Mutations in a nanobody designed against a DUF2007 protein

The target is the DUF2007 domain-containing protein of Caproiciproducens galactitolivorans: MEPWSRSEVYVGYSNSTFQDICSLFEVNKIAYDYHVENQFSGMGRMQDRMAVTRENPDFENLYTIYVAKPDLKQAKRILEQANIQ

The starting binder is a nanobody, numbered sequentially along its chain: EVQLLESGGGLVQPGGSLRLSCAASGRTDSINLIGWFRQAPGKGREFVATILRNTGRTYYGDSVKGRFTISRDNSKNTAYLQMNSLRAEDTAVYYCAAIELRFGRGGGPSPKYYWGQGTQVTVSS

Predicted structure:
Amino acid sequence: MEPWSRSEVYVGYSNSTFQDICSLFEVNKIAYDYHVENQFSGMGRMQDRMAVTRENPDFENLYTIYVAKPDLKQAKRILEQANIQ
Amino acid sequence: EVQLLESGGGLVQPGGSLRLSCAASGRTDSINLIGWFRQAPGKGREFVATILRNTGRTYYGDSVKGRFTISRDNSKNTAYLQMNSLRAEDTAVYYCAAIELRFGRGGGPSPKYYWGQGTQVTVSS
């Protein structure tokens, strides 16, 4: 999916919410892409990365889900109907 | 693997009710959602309802919203579909389905569907 033809539909730190949204889009046949950014990967020593992760487990990964721009309205309606955001 | 066993189908009059059950067994801890699809003669398979594993949230197809309720009993690994105010157009084979999303492979999540054998629901006067 080309970056200029897609929109963010979800950005958050919850792995469980991320997986639920992916599952909803699968059953509704909504094409989607995702990106996972590890927030601590730029730290130098491995010991420091492990300590930051242990202290901040809820913020280790930032999840982004994209849908095609024409699907954005439908995708948001699906999330609303499932009481997500 | 995951095995799904449906029960509760049958013949009912319009306006009546039925409750379908789907008992899941095997490696159920990897399942992202459990739900129901249906297929009427000569039509494609239509989404009916799902309950999301991680949050317990429910989602319904437009044609059944307000009439059907999906629920689960985690102590029995069983999902239920309560079907009220049944209509002739609800006549179909109902399939329990489970989806496993496999993350960590190149290219993004790959869904794997598990299907039950189906149970017939017939709404006729």

All structures and binding outcomes here are computed predictions, not experimental measurements.

The first variant mutates the binder's arginine 53 to tyrosine, and predicted binding is enhanced. Both side chains at this CDR2 position only graze the target's Asp20, but the neighbouring binder residue, Asn54, now rests against that aspartate and adds a backbone hydrogen bond to it. The benefit may therefore be indirect, arising from how the loop sits. Tyr53 is carried forward.

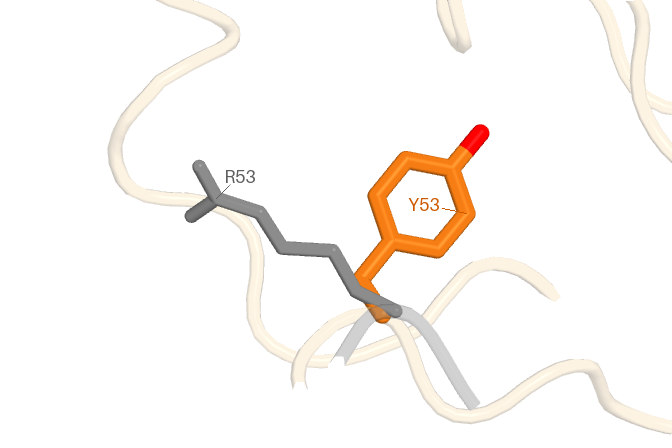
Arginine 53 to tyrosine, with the old side chain gray and the new one orange; target residues, blue in other close-ups, are too distant to appear. Only one of the repeated predictions is pictured each time, with dashes for its possible hydrogen bonds; only those that persist from model to model count as bonds in the text.

The next variant changes asparagine 54 to arginine in CDR2 and proline 109 to alanine in CDR3, and its modelled engagement with the target intensifies. Position 54 trades contacts with the target's Ser16 and Asp20 for a hydrogen bond to Gln19, while position 109 trades proline's packing for a backbone hydrogen bond to target Tyr32. Elsewhere, some contacts disappear, but the binder's Arg57 and Asp62 form salt bridges with the target's Asp20 and Arg77, respectively. Better charge pairing may explain the gain, though neither mutation can be credited alone. Both are kept.

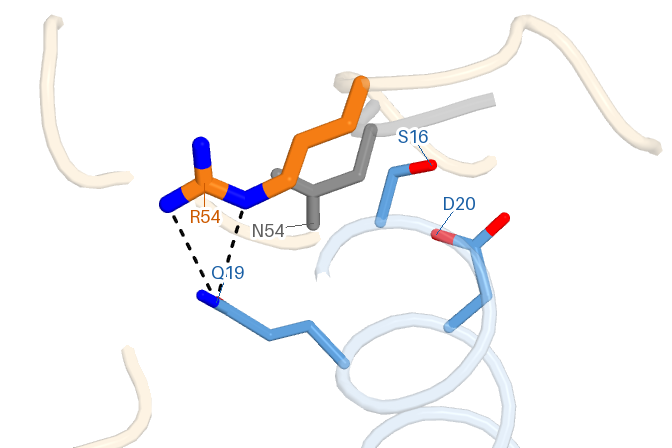
Asparagine 54 to arginine, with target Ser16, Gln19 and Asp20.

With leucine 101 changed to tyrosine, predicted binding falls sharply. This CDR3 leucine lies against Cys22, Ser23 and Glu26 on a target helix, whereas the variant cannot be placed reliably on the target. The site probably lacks room for a longer, rigid aromatic side chain, and Leu101 stays.

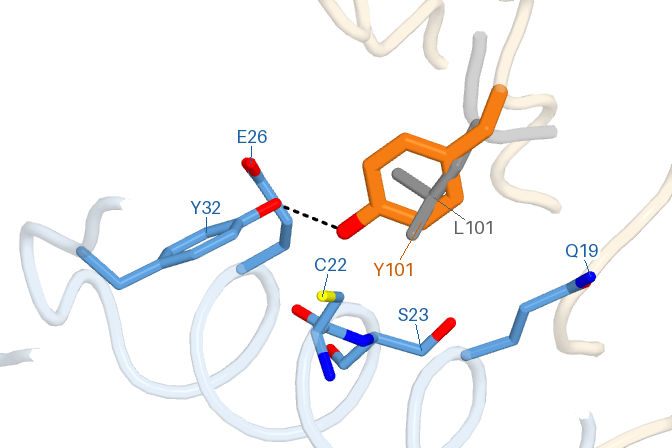
Leucine 101 to tyrosine, with target residues including Cys22, Ser23 and Glu26.

With asparagine 32 to arginine and tyrosine 113 to arginine installed, the nanobody is expected to be a far inferior binder. Asn32 in CDR1 ordinarily hydrogen bonds to target Gln19, and Tyr113 in CDR3 skims the target's Glu26 and Val27. Although an arginine might in principle pair with that glutamate, no dependable complex emerges to show which mutation does the harm. Neither is kept.

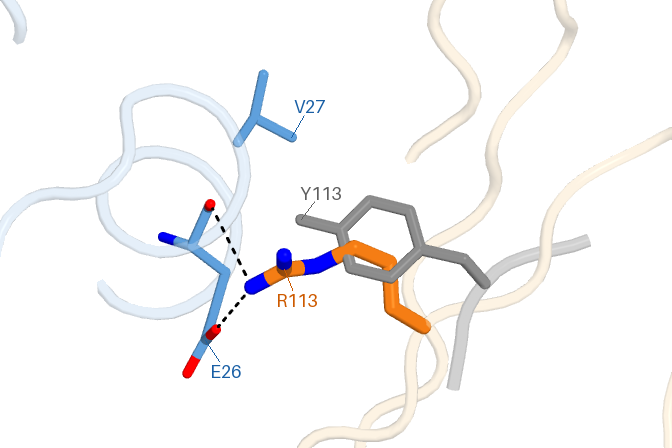
Tyrosine 113 to arginine, with target Glu26 and Val27.

In silico, the variant combining arginine 54 to threonine, threonine 55 to tyrosine and isoleucine 99 to phenylalanine declines steeply in affinity relative to the best design so far. In CDR3, Phe99 gains contact with the target's Ser23 and Glu26. In CDR2, however, both new residues settle on target Ser16, giving up the hydrogen bonds to Gln19 and Asp20. Losing these polar anchors plausibly outweighs the added packing, and the set is discarded.

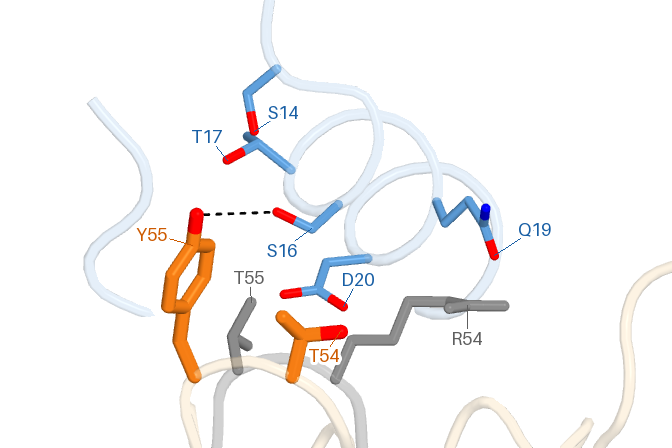
Threonine 55 to tyrosine and arginine 54 to threonine, with target residues including Ser16, Gln19 and Asp20.

Another variant mutates leucine 52 to isoleucine, leucine 101 to isoleucine and phenylalanine 103 to tyrosine, and predicted binding is greatly diminished. Beforehand, Leu52 covers the target's Asp20 and Leu24, Leu101 lies on the same helix, and Phe103 nestles among target Phe18, Gln19, Cys22 and Tyr34. Afterwards, the binding geometry is uncertain. Branching nearer the backbone, or a hydroxyl in a largely nonpolar site, could each spoil the fit. None is retained.

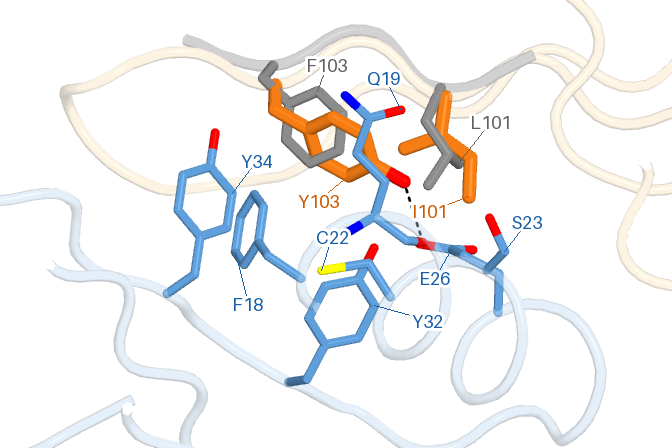
Phenylalanine 103 to tyrosine and leucine 101 to isoleucine, with target residues including Phe18, Cys22, Ser23 and Tyr34.

When tyrosine 59 to arginine accompanies phenylalanine 103 to tyrosine, modelled engagement fades severely. Tyr59 in CDR2 normally spreads over the target's Leu24 and Ile78 and hydrogen bonds to Asn28 and Gln81, a mixed role that a flexible, charged side chain may fill poorly. The variant has no trustworthy placement and is dropped. It shares Tyr103 with the preceding variant, which makes that residue suspect without isolating its effect.

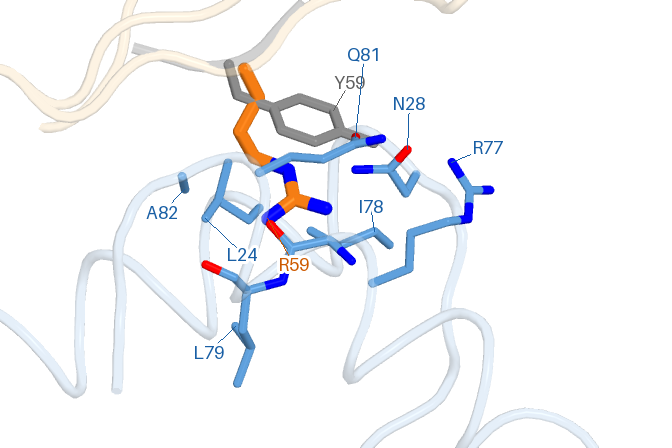
Tyrosine 59 to arginine, laid onto the earlier design's pose, with target residues including Leu24, Asn28, Ile78 and Gln81.

With arginine 105 to asparagine, proline 111 to tryptophan and tyrosine 113 to phenylalanine in place, predicted binding falls a long way. Of the original CDR3 residues, only Pro111 sits firmly on the target, at Glu26. Crowding by tryptophan is thus a reasonable guess, but the complex is too uncertain to confirm it. These mutations are set aside.

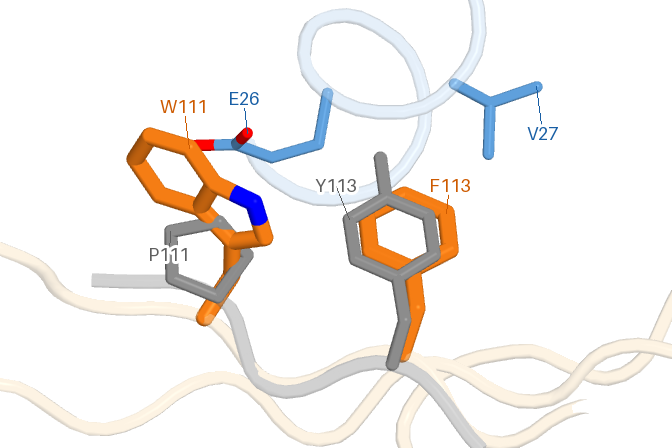
Proline 111 to tryptophan and tyrosine 113 to phenylalanine, with target Glu26 and Val27.

With lysine 112 mutated to threonine, the nanobody is expected to be a roughly equivalent binder. Neither residue at this CDR3 position makes lasting contact with the target, and the loss of a hydrogen bond between binder Arg57 and target Thr17 appears to cost little. Lys112 remains.

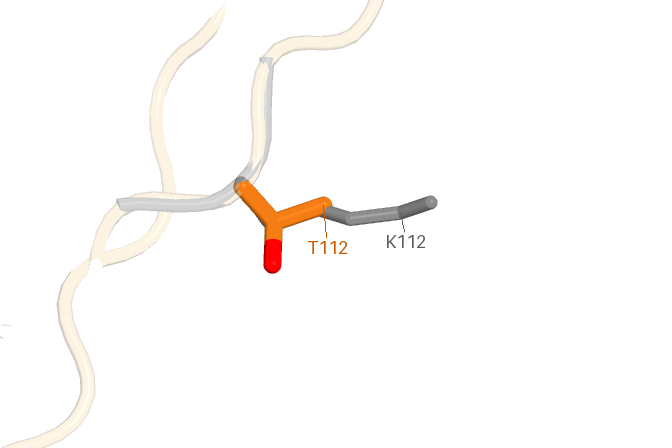
Lysine 112 to threonine, with no target residue near enough to be drawn.

For the variant carrying isoleucine 99 to leucine, glycine 108 to arginine and tyrosine 113 to tryptophan, computed affinity improves over the best design so far. Where Ile99 only brushes target Val27, Leu99 rests on Ser23 and Glu26. Arg108 forms a salt bridge with target Glu26 and lies against Tyr32, interactions that glycine has no side chain to make, while Trp113 stays peripheral. The binder's Gly107 also gains a main-chain hydrogen bond with the backbone of Tyr34, in a target strand. CDR3 seems to fit more closely overall, and all three mutations are carried forward with shared credit.

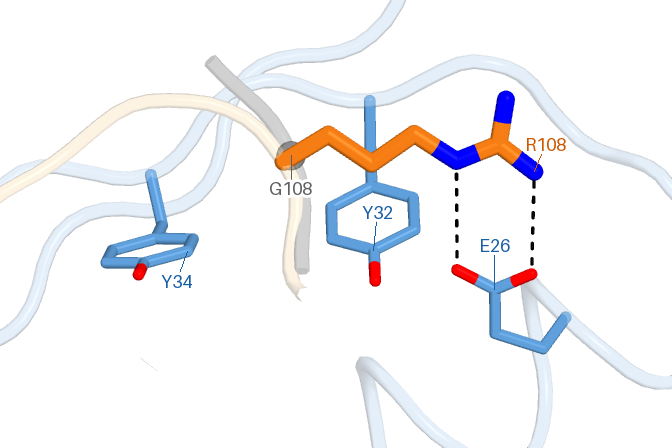
Glycine 108 to arginine, with target Glu26, Tyr32 and Tyr34.

The following variant mutates glycine 104 to glutamate, and predicted binding is preserved. This CDR3 position keeps its backbone hydrogen bond to target Tyr34, which needs no particular side chain. The binder's Arg108 loses its hold on target Glu26 and Tyr32, suggesting that those contacts are dispensable. Gly104 is retained.

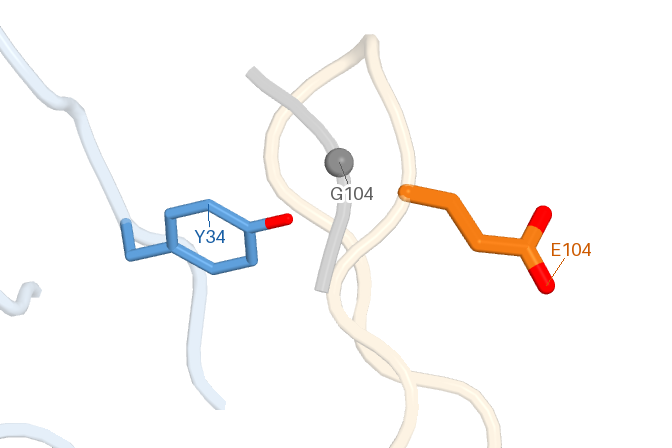
Glycine 104 to glutamate, with target Tyr34.

In the variant with arginine 57 to methionine, phenylalanine 103 to leucine and glycine 107 to methionine, modelled engagement fades. Uncharged Met57 cannot keep the salt bridge to target Asp20, and Met107 loses the backbone pairing with target Tyr34. Leu103 reaches the same residues as phenylalanine, though with a smaller side chain. Any of these differences could contribute, and the set is rejected.

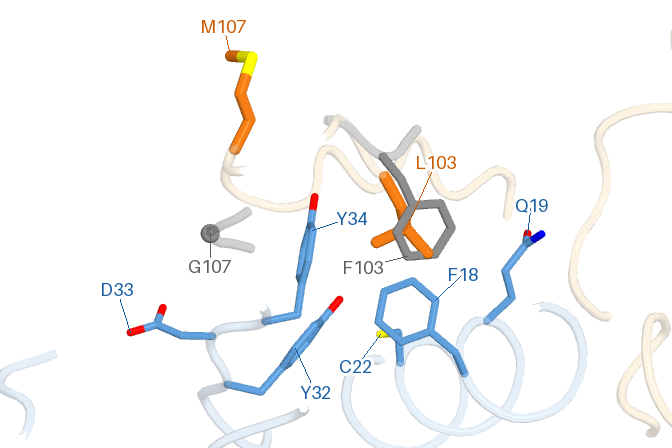
Phenylalanine 103 to leucine and glycine 107 to methionine, with target residues including Phe18, Cys22 and Tyr34.

With glycine 106 changed to tryptophan, predicted binding stays level. The glycine scarcely meets target Tyr34, whereas the indole ring leans on neighbouring His35. Extra contact at this edge of the site apparently adds little, and Gly106 stays.

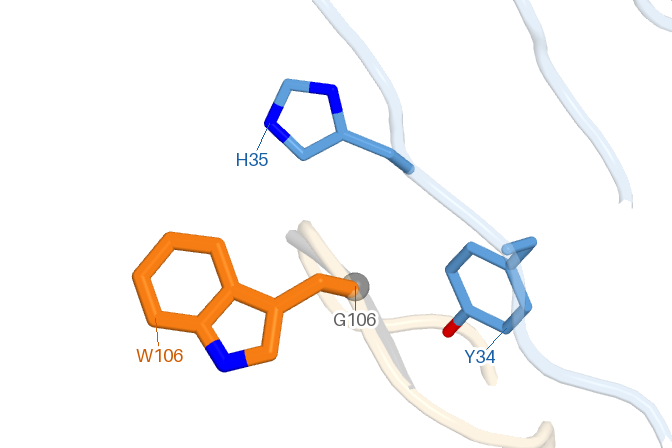
Glycine 106 to tryptophan, with target Tyr34 and His35.

With arginine 57 to serine, phenylalanine 103 to methionine and glycine 107 to serine installed, the nanobody is expected to be an inferior binder. Ser57 forfeits the salt bridge to target Asp20, Met103 no longer contacts target Gln19, and Arg108 switches from the target's Glu26 to Asp33. Ser107 preserves the backbone pairing with target Tyr34, so that bond alone is not enough. Both weakened variants that replace Arg57 and Phe103 suggest that the charge, the aromatic ring or both matter. The mutations are not adopted.

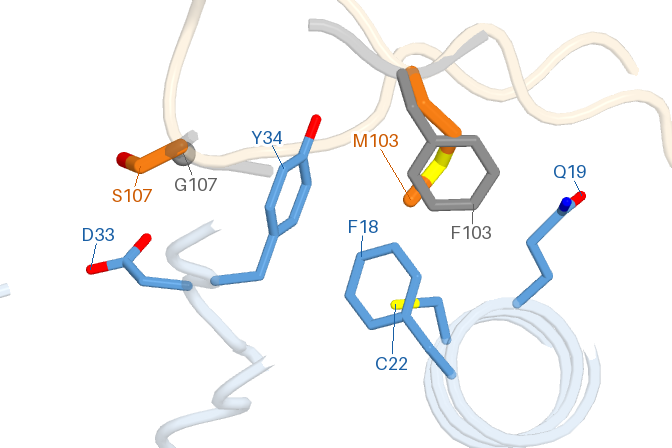
Phenylalanine 103 to methionine and glycine 107 to serine, with target Phe18, Gln19, Cys22, Asp33 and Tyr34.

In silico, the affinity of the lysine-bearing variant, arginine 105 to lysine, is on par with the best design so far. Both positively charged side chains merely skirt the target's Tyr34 and Val36, consistent with a conservative exchange at the periphery. Arg105 remains.

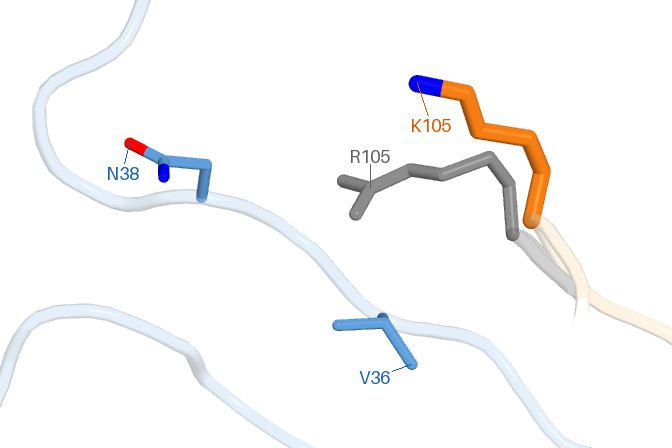
Arginine 105 to lysine, with target Val36 and Asn38.

A further variant mutates arginine 108 to glycine, alanine 109 to proline and proline 111 to alanine, and predicted binding is preserved. The salt bridge to target Glu26 disappears, as does binder Gly107's backbone bond. In exchange, Pro109 lies on target Tyr32 and Tyr34 and Trp113 settles on target Val27, while Ala111 maintains the contact with target Glu26. Either the new packing compensates, or the earlier gain owes more to the binder's Leu99 or Trp113 than to Arg108. The variant is not carried forward.

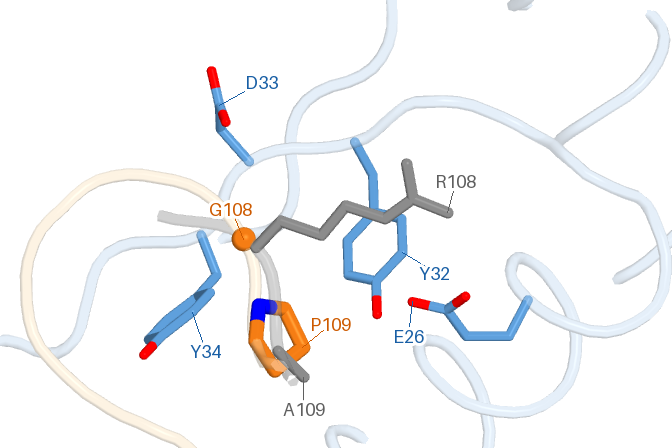
Arginine 108 to glycine and alanine 109 to proline, with target Glu26, Tyr32, Asp33 and Tyr34.

The best design overall carries Tyr53, Arg54, Leu99, Arg108, Ala109 and Trp113. It has a confidently modelled interface and is predicted to bind far better than the starting nanobody. Its sequence is: EVQLLESGGGLVQPGGSLRLSCAASGRTDSINLIGWFRQAPGKGREFVATILYRTGRTYYGDSVKGRFTISRDNSKNTAYLQMNSLRAEDTAVYYCAALELRFGRGGRASPKWYWGQGTQVTVSS

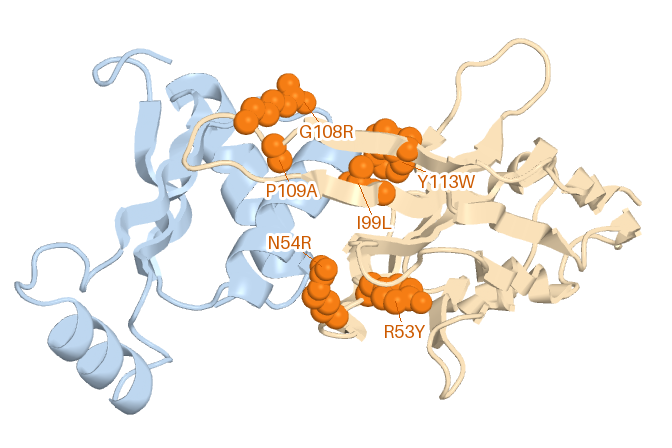
The whole final complex, with the target pale blue, the binder pale orange and side chains that differ from the start as orange spheres.

The predictions favour a binder that covers the target's helix from Ser16 to Asn28 with closely fitting hydrophobic side chains: leucines at 52, 99 and 101, phenylalanine at 103, and a tyrosine at 59 that both packs and hydrogen bonds. Around these they favour polar partners, with the binder's Asn32 and Arg54 serving target Gln19, and its Thr55 and Arg57 serving target Asp20. Tyrosine at binder position 53 seems to help indirectly, and the CDR3 backbone supplies hydrogen bonds to the target's Tyr32 and Tyr34. Most of these preferences are inferred from combined mutations.

Binder positions 104, 105, 106 and 112 tolerate the single mutations tried without benefit, and the salt bridge from position 108 appears optional. The clearest thing to avoid is tyrosine at 101. With less certainty, the predictions also disfavour a hydroxyl or a smaller side chain at 103, arginine at 59, bulky aromatics at 55 or 111, and removal of the positive charge at 57.